The target is a helicase-associated domain-containing protein from Prevotella, possibly just one domain of it.

Target sequence: MAEKKSRAEAWQDKYDALCAYVKVHRQFPDKKKEESRGLLNWWKYNKKRIKQGKMDQRRIEMLQKLSDMRDEAYIKF

Starting nanobody, numbered sequentially along the chain: QVQLQESGGGLVQAGGSLRLSCAVSGITASEYVMYWYRQAPGKQRELVAIILKDGSTLYADSAKGRFTISRDNTKNTVYLQMDNLKPEDTAVYYCNAQRSGVDYWGQGTQVTVSS

A model of the two together, with the target as the first chain:
């Protein structure tokens, strides 16, 4: 049986992928581009969890650092 | 002990091709985001290409359409195929493995493109 990825591993994989995307493009994915839309949706999901108080402080700090890697002209809240 | 060892660099004429290899030991390359960077003399190190854990790839604008990053999990090795090389591609090329809290670098391999 193939070993299933843990929820923590899955979260980290998405974080690392979005981080890599921003290192290349200096902005979050465009919602109109299918190949990267999943990363944008993952970001939005995490923002919702922060608003709901369902996210630990370490991950909040990681997401803030990721967001700060964008050029300021592209930051939206 | 973690080791990233680049090879395959050398001297090549403009328009030519090279394939760089990054042999990885001590970690499993597919558990990391793998990067190629390059640094020309007197310039800052710049991103070239990325391969994610799931195998998807991202490229800097300077590399798009000419360079291809790939990974062979059976050999625990990452490659950078470089086609249509230009003198401005002359640099030391570095392999880099990143995961949250972890950052490993190779020693680099020289690529020199003559006109």

The structures and binding effects described here, however plausible, are computed and have not been measured.

The first design makes the replacement V33Y in the nanobody's CDR1. Predicted call: it reduces binding. Neither the starting nanobody nor this variant can be placed reliably on the target, so contacts cannot explain the cost of the larger, aromatic side chain. The starting sequence remains the running best.

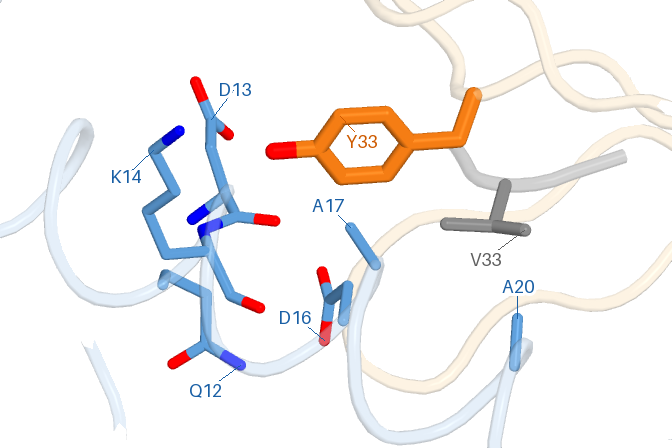
V33Y near target Q12, D13, D16 and A20, with the old side chain in gray, the new one in orange and target residues in blue. Throughout, dashed lines are the polar contacts of just the one model drawn; a bond that most other predictions lack is treated as absent in the text.

All told, the S100G variant, changed in CDR3, is predicted to bind the target more strongly. The model now settles on a binding position, in which the backbone of G100 hydrogen-bonds to target D16. Glycine has no side chain and unusual backbone freedom, either of which may let the loop approach the target's helix closely. This design becomes the running best.

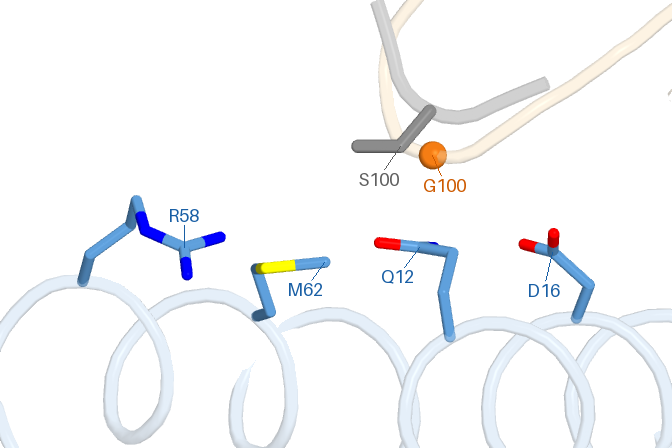
S100G with target Q12, D16, R58 and M62.

For binding to the target, G100N is predicted to be harmful. Glycine's backbone hydrogen bond to target D16 gives way to an uncertain placement of the whole nanobody. Asparagine can form hydrogen bonds of its own, but these apparently do not make up for its added bulk. G100 stays.

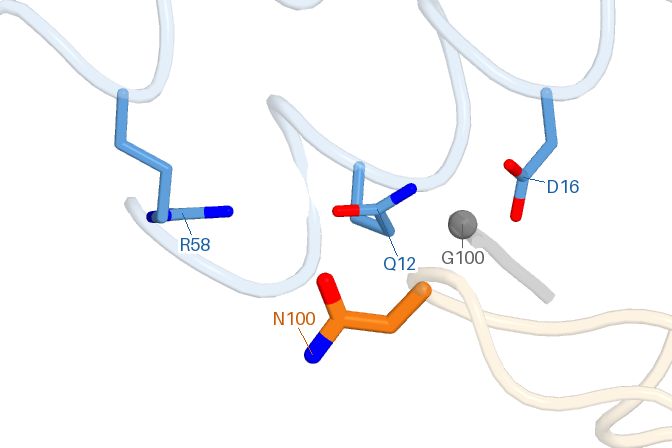
G100N with target Q12, D16 and R58.

Next is V33F, in CDR1. Predicted call: it greatly reduces binding. In the running best, V33 rests against target D16, whereas the phenylalanine variant has no dependable docking arrangement. Both aromatic residues tried here have fared worse than valine, which suggests there is too little room for a ring. The replacement is dropped.

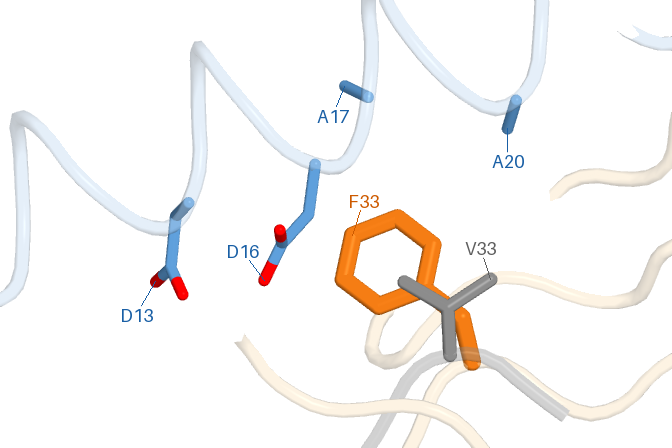
V33F with target D13, D16, A17 and A20.

All told, the V33A variant is predicted to bind the target much more strongly. Alanine gives up valine's contact with target D16 and makes no lasting contact itself. The gain appears in CDR3, where the nanobody's R99 now lies against target Q12 and forms salt bridges with target D13 and D16. Trimming a hydrophobic side chain beside an aspartate probably lets the loops sit closer, bringing the positive arginine to this acidic patch. A33 joins G100 in the running best.

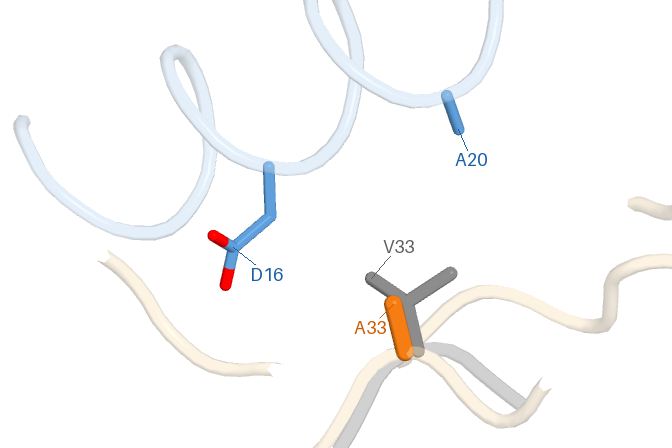
V33A with target D16 and A20.

For binding to the target, K53T in CDR2 together with Q98V in CDR3 is predicted to be beneficial. K53 lay against target D13 and formed a salt bridge with it, while T53 only grazes target K5 and D13. Q98 hydrogen-bonded to target K23, while V98 just brushes target D16. Meanwhile the nanobody's Y35 gains a hydrogen bond to target K23.

The design thus improves despite giving up polar contacts, perhaps because Y35 takes over at target K23 and R99 already offers target D13 a positive partner. Neither replacement can be credited alone, and both are carried forward.

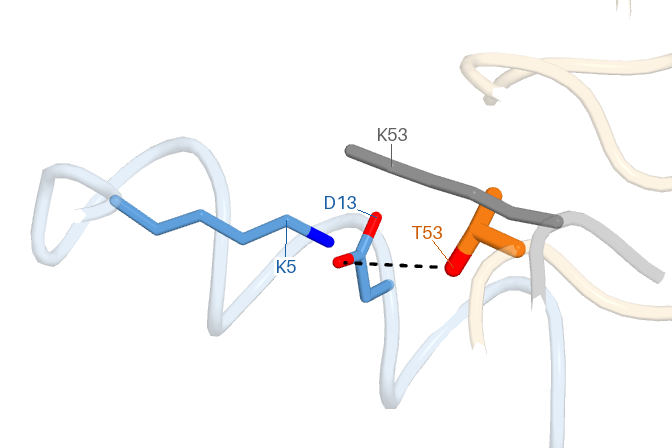
K53T with target K5 and D13.

The following design carries R99N, in CDR3. Predicted call: it sharply reduces binding. In the running best, R99 lies along target Q12 and forms a salt bridge with target D13. With asparagine, the model no longer places the nanobody with confidence. The shorter, neutral side chain presumably lacks both the reach and the charge that this acidic end of the site favors. R99 is kept.

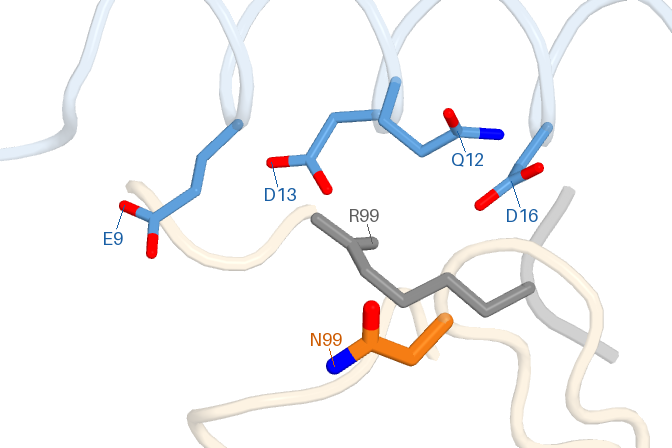
R99N with target E9, Q12, D13 and D16.

All told, the G100S variant, which restores the starting residue, is predicted to bind the target far more weakly. The backbone hydrogen bond to target D16 can no longer be assigned, because the whole arrangement becomes uncertain. Glycine's advantage over serine therefore persists after the changes at nanobody positions 33, 53 and 98, and glycine is retained.

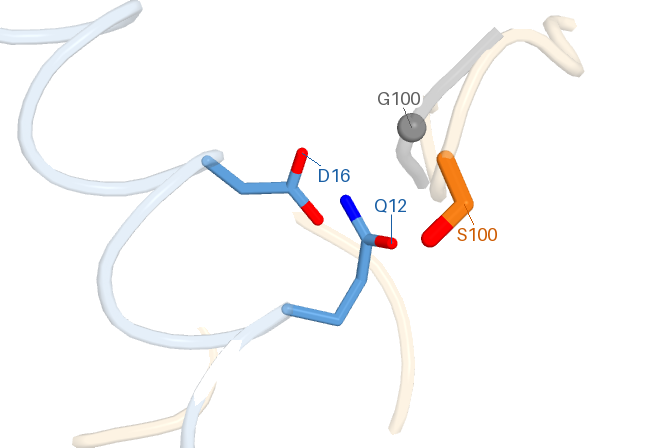
G100S laid onto the earlier design's pose, with target Q12 and D16.

For binding to the target, T57L in CDR2 is predicted to be about neutral. Neither threonine nor leucine makes a consistent contact with the target, so the extra hydrophobic surface likely has nothing to bury itself against. The running best keeps T57.

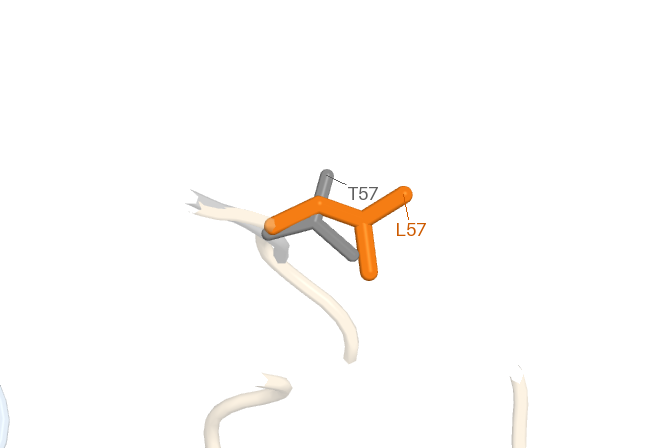
T57L, with no target residue close enough to be drawn.

Next comes D103E, in CDR3. Predicted call: it does little or nothing to binding. The replacement preserves the negative charge and lengthens the side chain by a methylene group, but neither residue steadily engages the target. D103 stays.

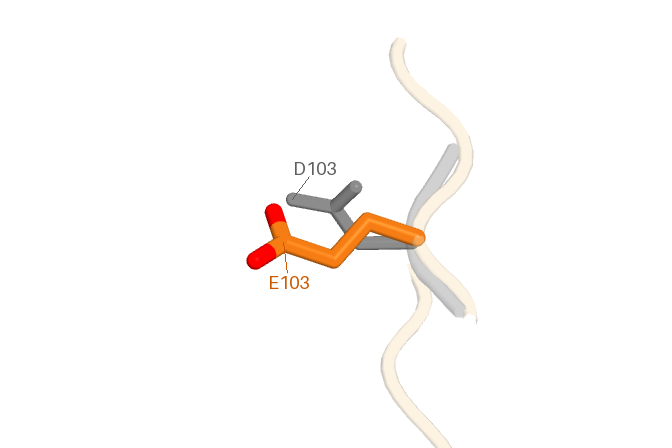
D103E, with no target residue close enough to be drawn.

All told, the L52F variant, changed in CDR2, is predicted to bind the target much more weakly. L52 sits against target A17, and with phenylalanine no reliable complex emerges. An alanine on a helix offers a small, shallow hydrophobic surface, and a rigid ring may be unable to cover it without pushing the neighboring loops away. Leucine is retained.

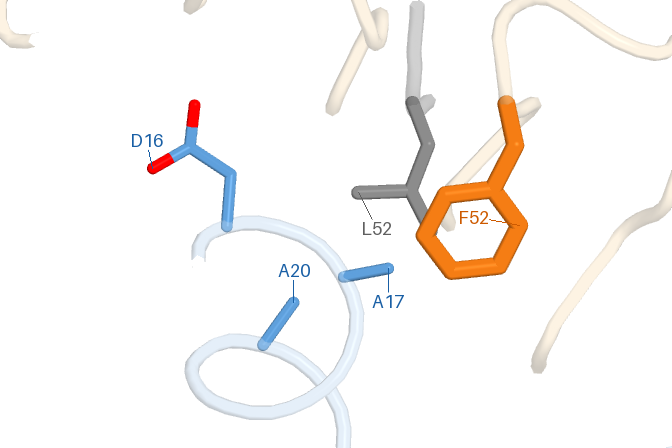
L52F with target D16, A17 and A20.

For binding to the target, the combination of Y35A in CDR1 and G100A in CDR3 is predicted to be very harmful. Before the change, Y35 presses against target A20 and K23 and hydrogen-bonds to the latter, while the G100 backbone bonds to target D16. Afterward the nanobody has no well-defined position. Removing tyrosine's ring and hydroxyl could be responsible, as could adding a methyl group at position 100, and this design cannot separate the two. Neither is kept.

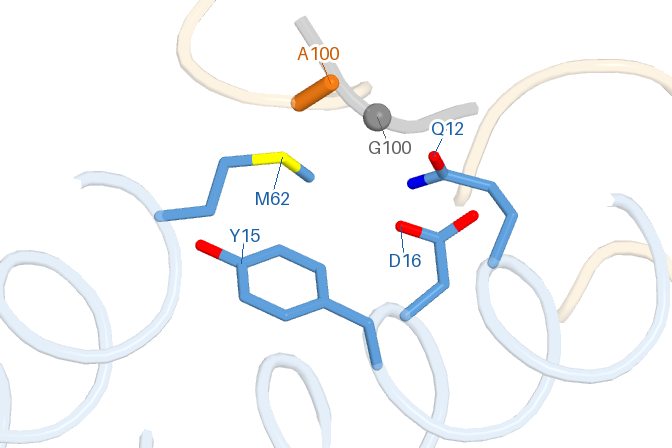
G100A with target Q12, Y15, D16 and M62.

Another design introduces G100H. Predicted call: it greatly reduces binding. Where glycine brings its backbone up to target D16, histidine leaves the docking unresolved. Its ring could in principle hydrogen-bond to an aspartate, but close approach of the main chain seems to matter more here. The running best is unchanged.

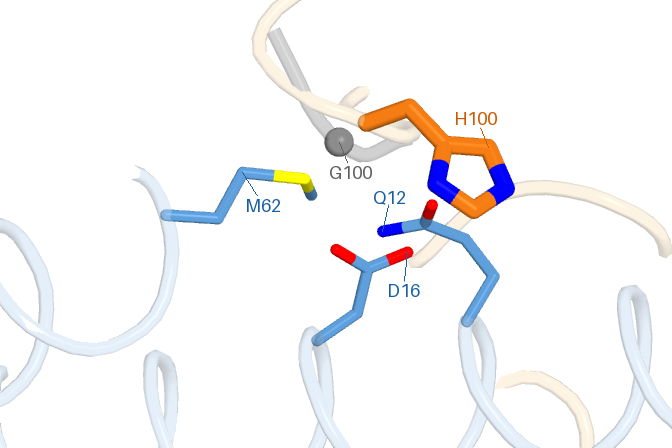
G100H laid onto the earlier design's pose, with target Q12, D16 and M62.

All told, the L58V variant, changed in CDR2, is predicted to bind the target far more weakly. L58 nestles against target A20, Y21 and V24, a hydrophobic patch spanning neighboring helical turns. The valine variant cannot be positioned with confidence. Valine is also hydrophobic, but it is shorter and branches next to the backbone, so it probably cannot reach across the patch. L58 stays.

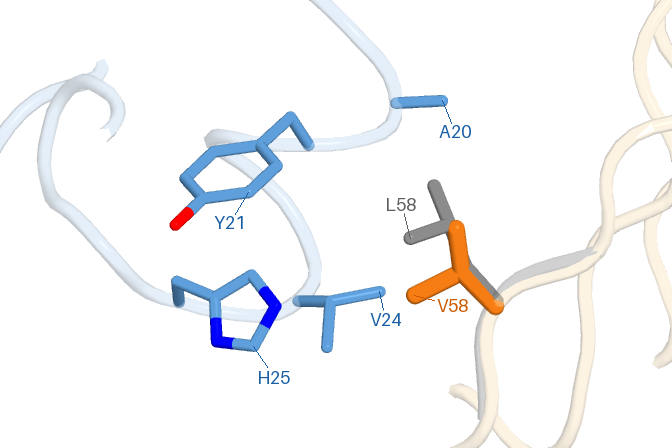
L58V laid onto the earlier design's pose, with target A20, Y21, V24 and H25.

For binding to the target, A33T in CDR1 together with T53S in CDR2 is predicted to be harmful. A33 has no persistent contact, whereas T33 lightly touches target D16 and A20. T53 skims target K5 and D13, and S53 skims only the latter. The nanobody's L58 also loses its contact with target Y21, hinting at a shift in how the binder sits. Renewed crowding at position 33 would fit the earlier designs, but the serine may contribute too. Both replacements are discarded.

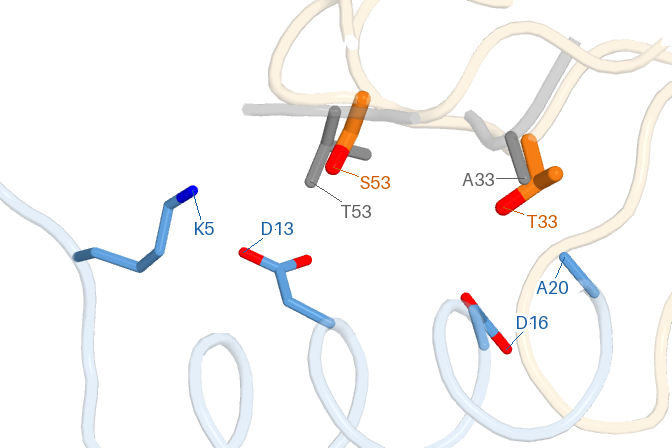
T53S and A33T with target K5, D13, D16 and A20.

Next is L52I, in CDR2. Predicted call: it sharply reduces binding. Isoleucine rests on target A17 just as leucine does, and the nanobody's T53 even gains closer contact with target D13, so the contacts do not explain the drop. Taken with the phenylalanine result, it suggests that leucine's particular shape matters here. L52 is kept.

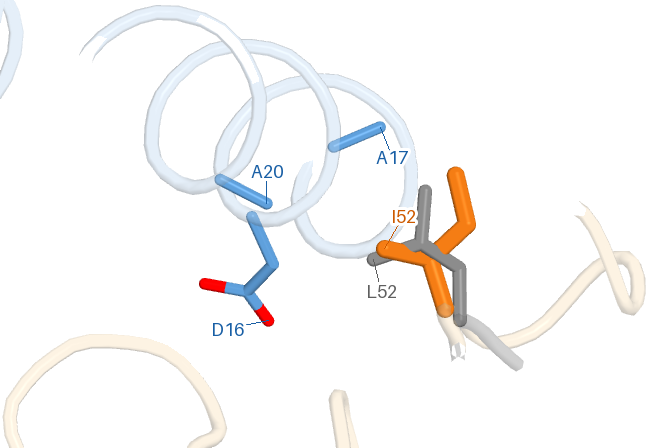
L52I with target D16, A17 and A20.

All told, the T53L variant is predicted to bind the target much more weakly. Like threonine, leucine makes only glancing contact with target K5 and D13, but the nanobody's L58 loses its hold on target Y21. A larger, nonpolar side chain may sit poorly beside these charged residues and nudge CDR2 out of place. T53 stays.

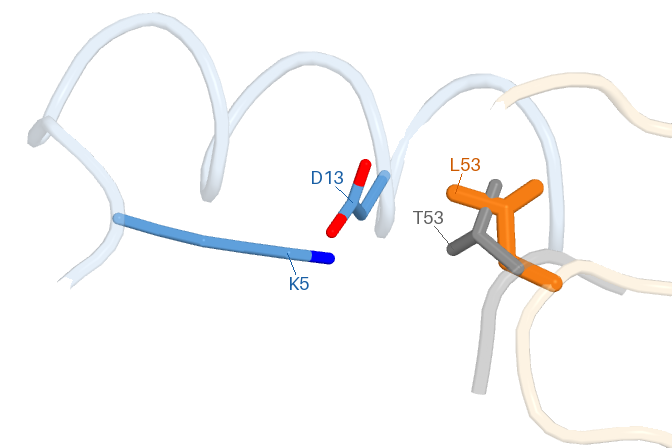
T53L with target K5 and D13.

For binding to the target, G100N, now made alongside A33, T53 and V98, is predicted to be very harmful. Once again, an arrangement with a backbone hydrogen bond to target D16 is replaced by one the model cannot pin down. The other replacements apparently do not make room for a side chain here, and G100 remains.

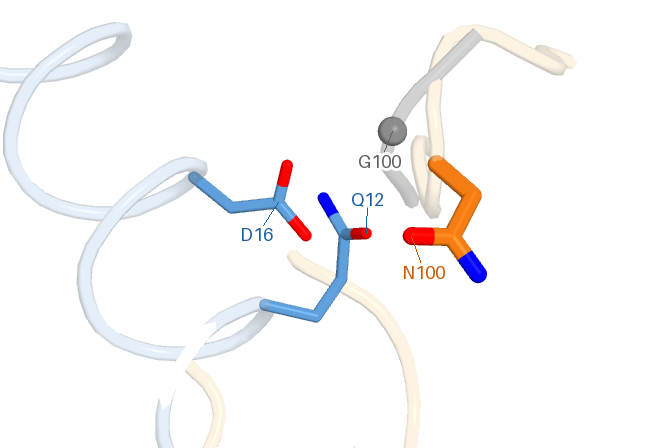
G100N laid onto the earlier design's pose, with target Q12 and D16.

The best design overall carries V33A, K53T, Q98V and S100G. It is predicted to bind far better than the starting nanobody, although confidence in its modelled interface is only moderate.

Final sequence: QVQLQESGGGLVQAGGSLRLSCAVSGITASEYAMYWYRQAPGKQRELVAIILTDGSTLYADSAKGRFTISRDNTKNTVYLQMDNLKPEDTAVYYCNAVRGGVDYWGQGTQVTVSS

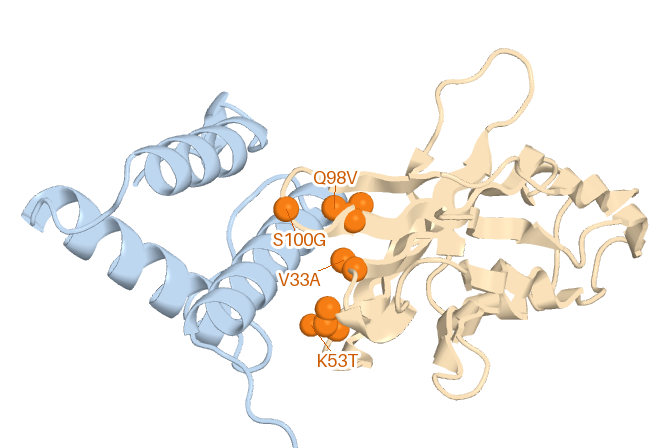
The whole final complex, with the target in pale blue, the nanobody in pale orange and the side chains that differ from the start as orange spheres.

The predictions favor a binder that follows the target's helical face from Q12 to V24, with polar contacts at one end and hydrophobic ones at the other. At the acidic end, they favor a long, positive arginine at nanobody position 99, meeting target Q12 and D13, and glycine at 100, whose backbone bonds to target D16. Alanine at nanobody position 33 seems to help by leaving space.

Farther along, the favored side chains are leucine at nanobody position 52, against target A17, and leucine at 58, against target A20, Y21 and V24. The nanobody's Y35 supplies a ring for target A20 and K23 and a hydrogen bond to that lysine, though it is never replaced alone. Nanobody I50 covers target A20 and V24, and framework residue L47 meets target K23 and V24, but neither is varied. The nanobody's T53 and V98 are favored as a pair, while the replacements at its positions 57 and 103 make little difference.

On the binder, the predictions argue against a side chain at 100, aromatic bulk at 33, leucine at 53 and a short, neutral residue at 99. They also discourage treating hydrophobic residues as interchangeable, since even isoleucine at 52 or valine at 58 carries a large predicted cost.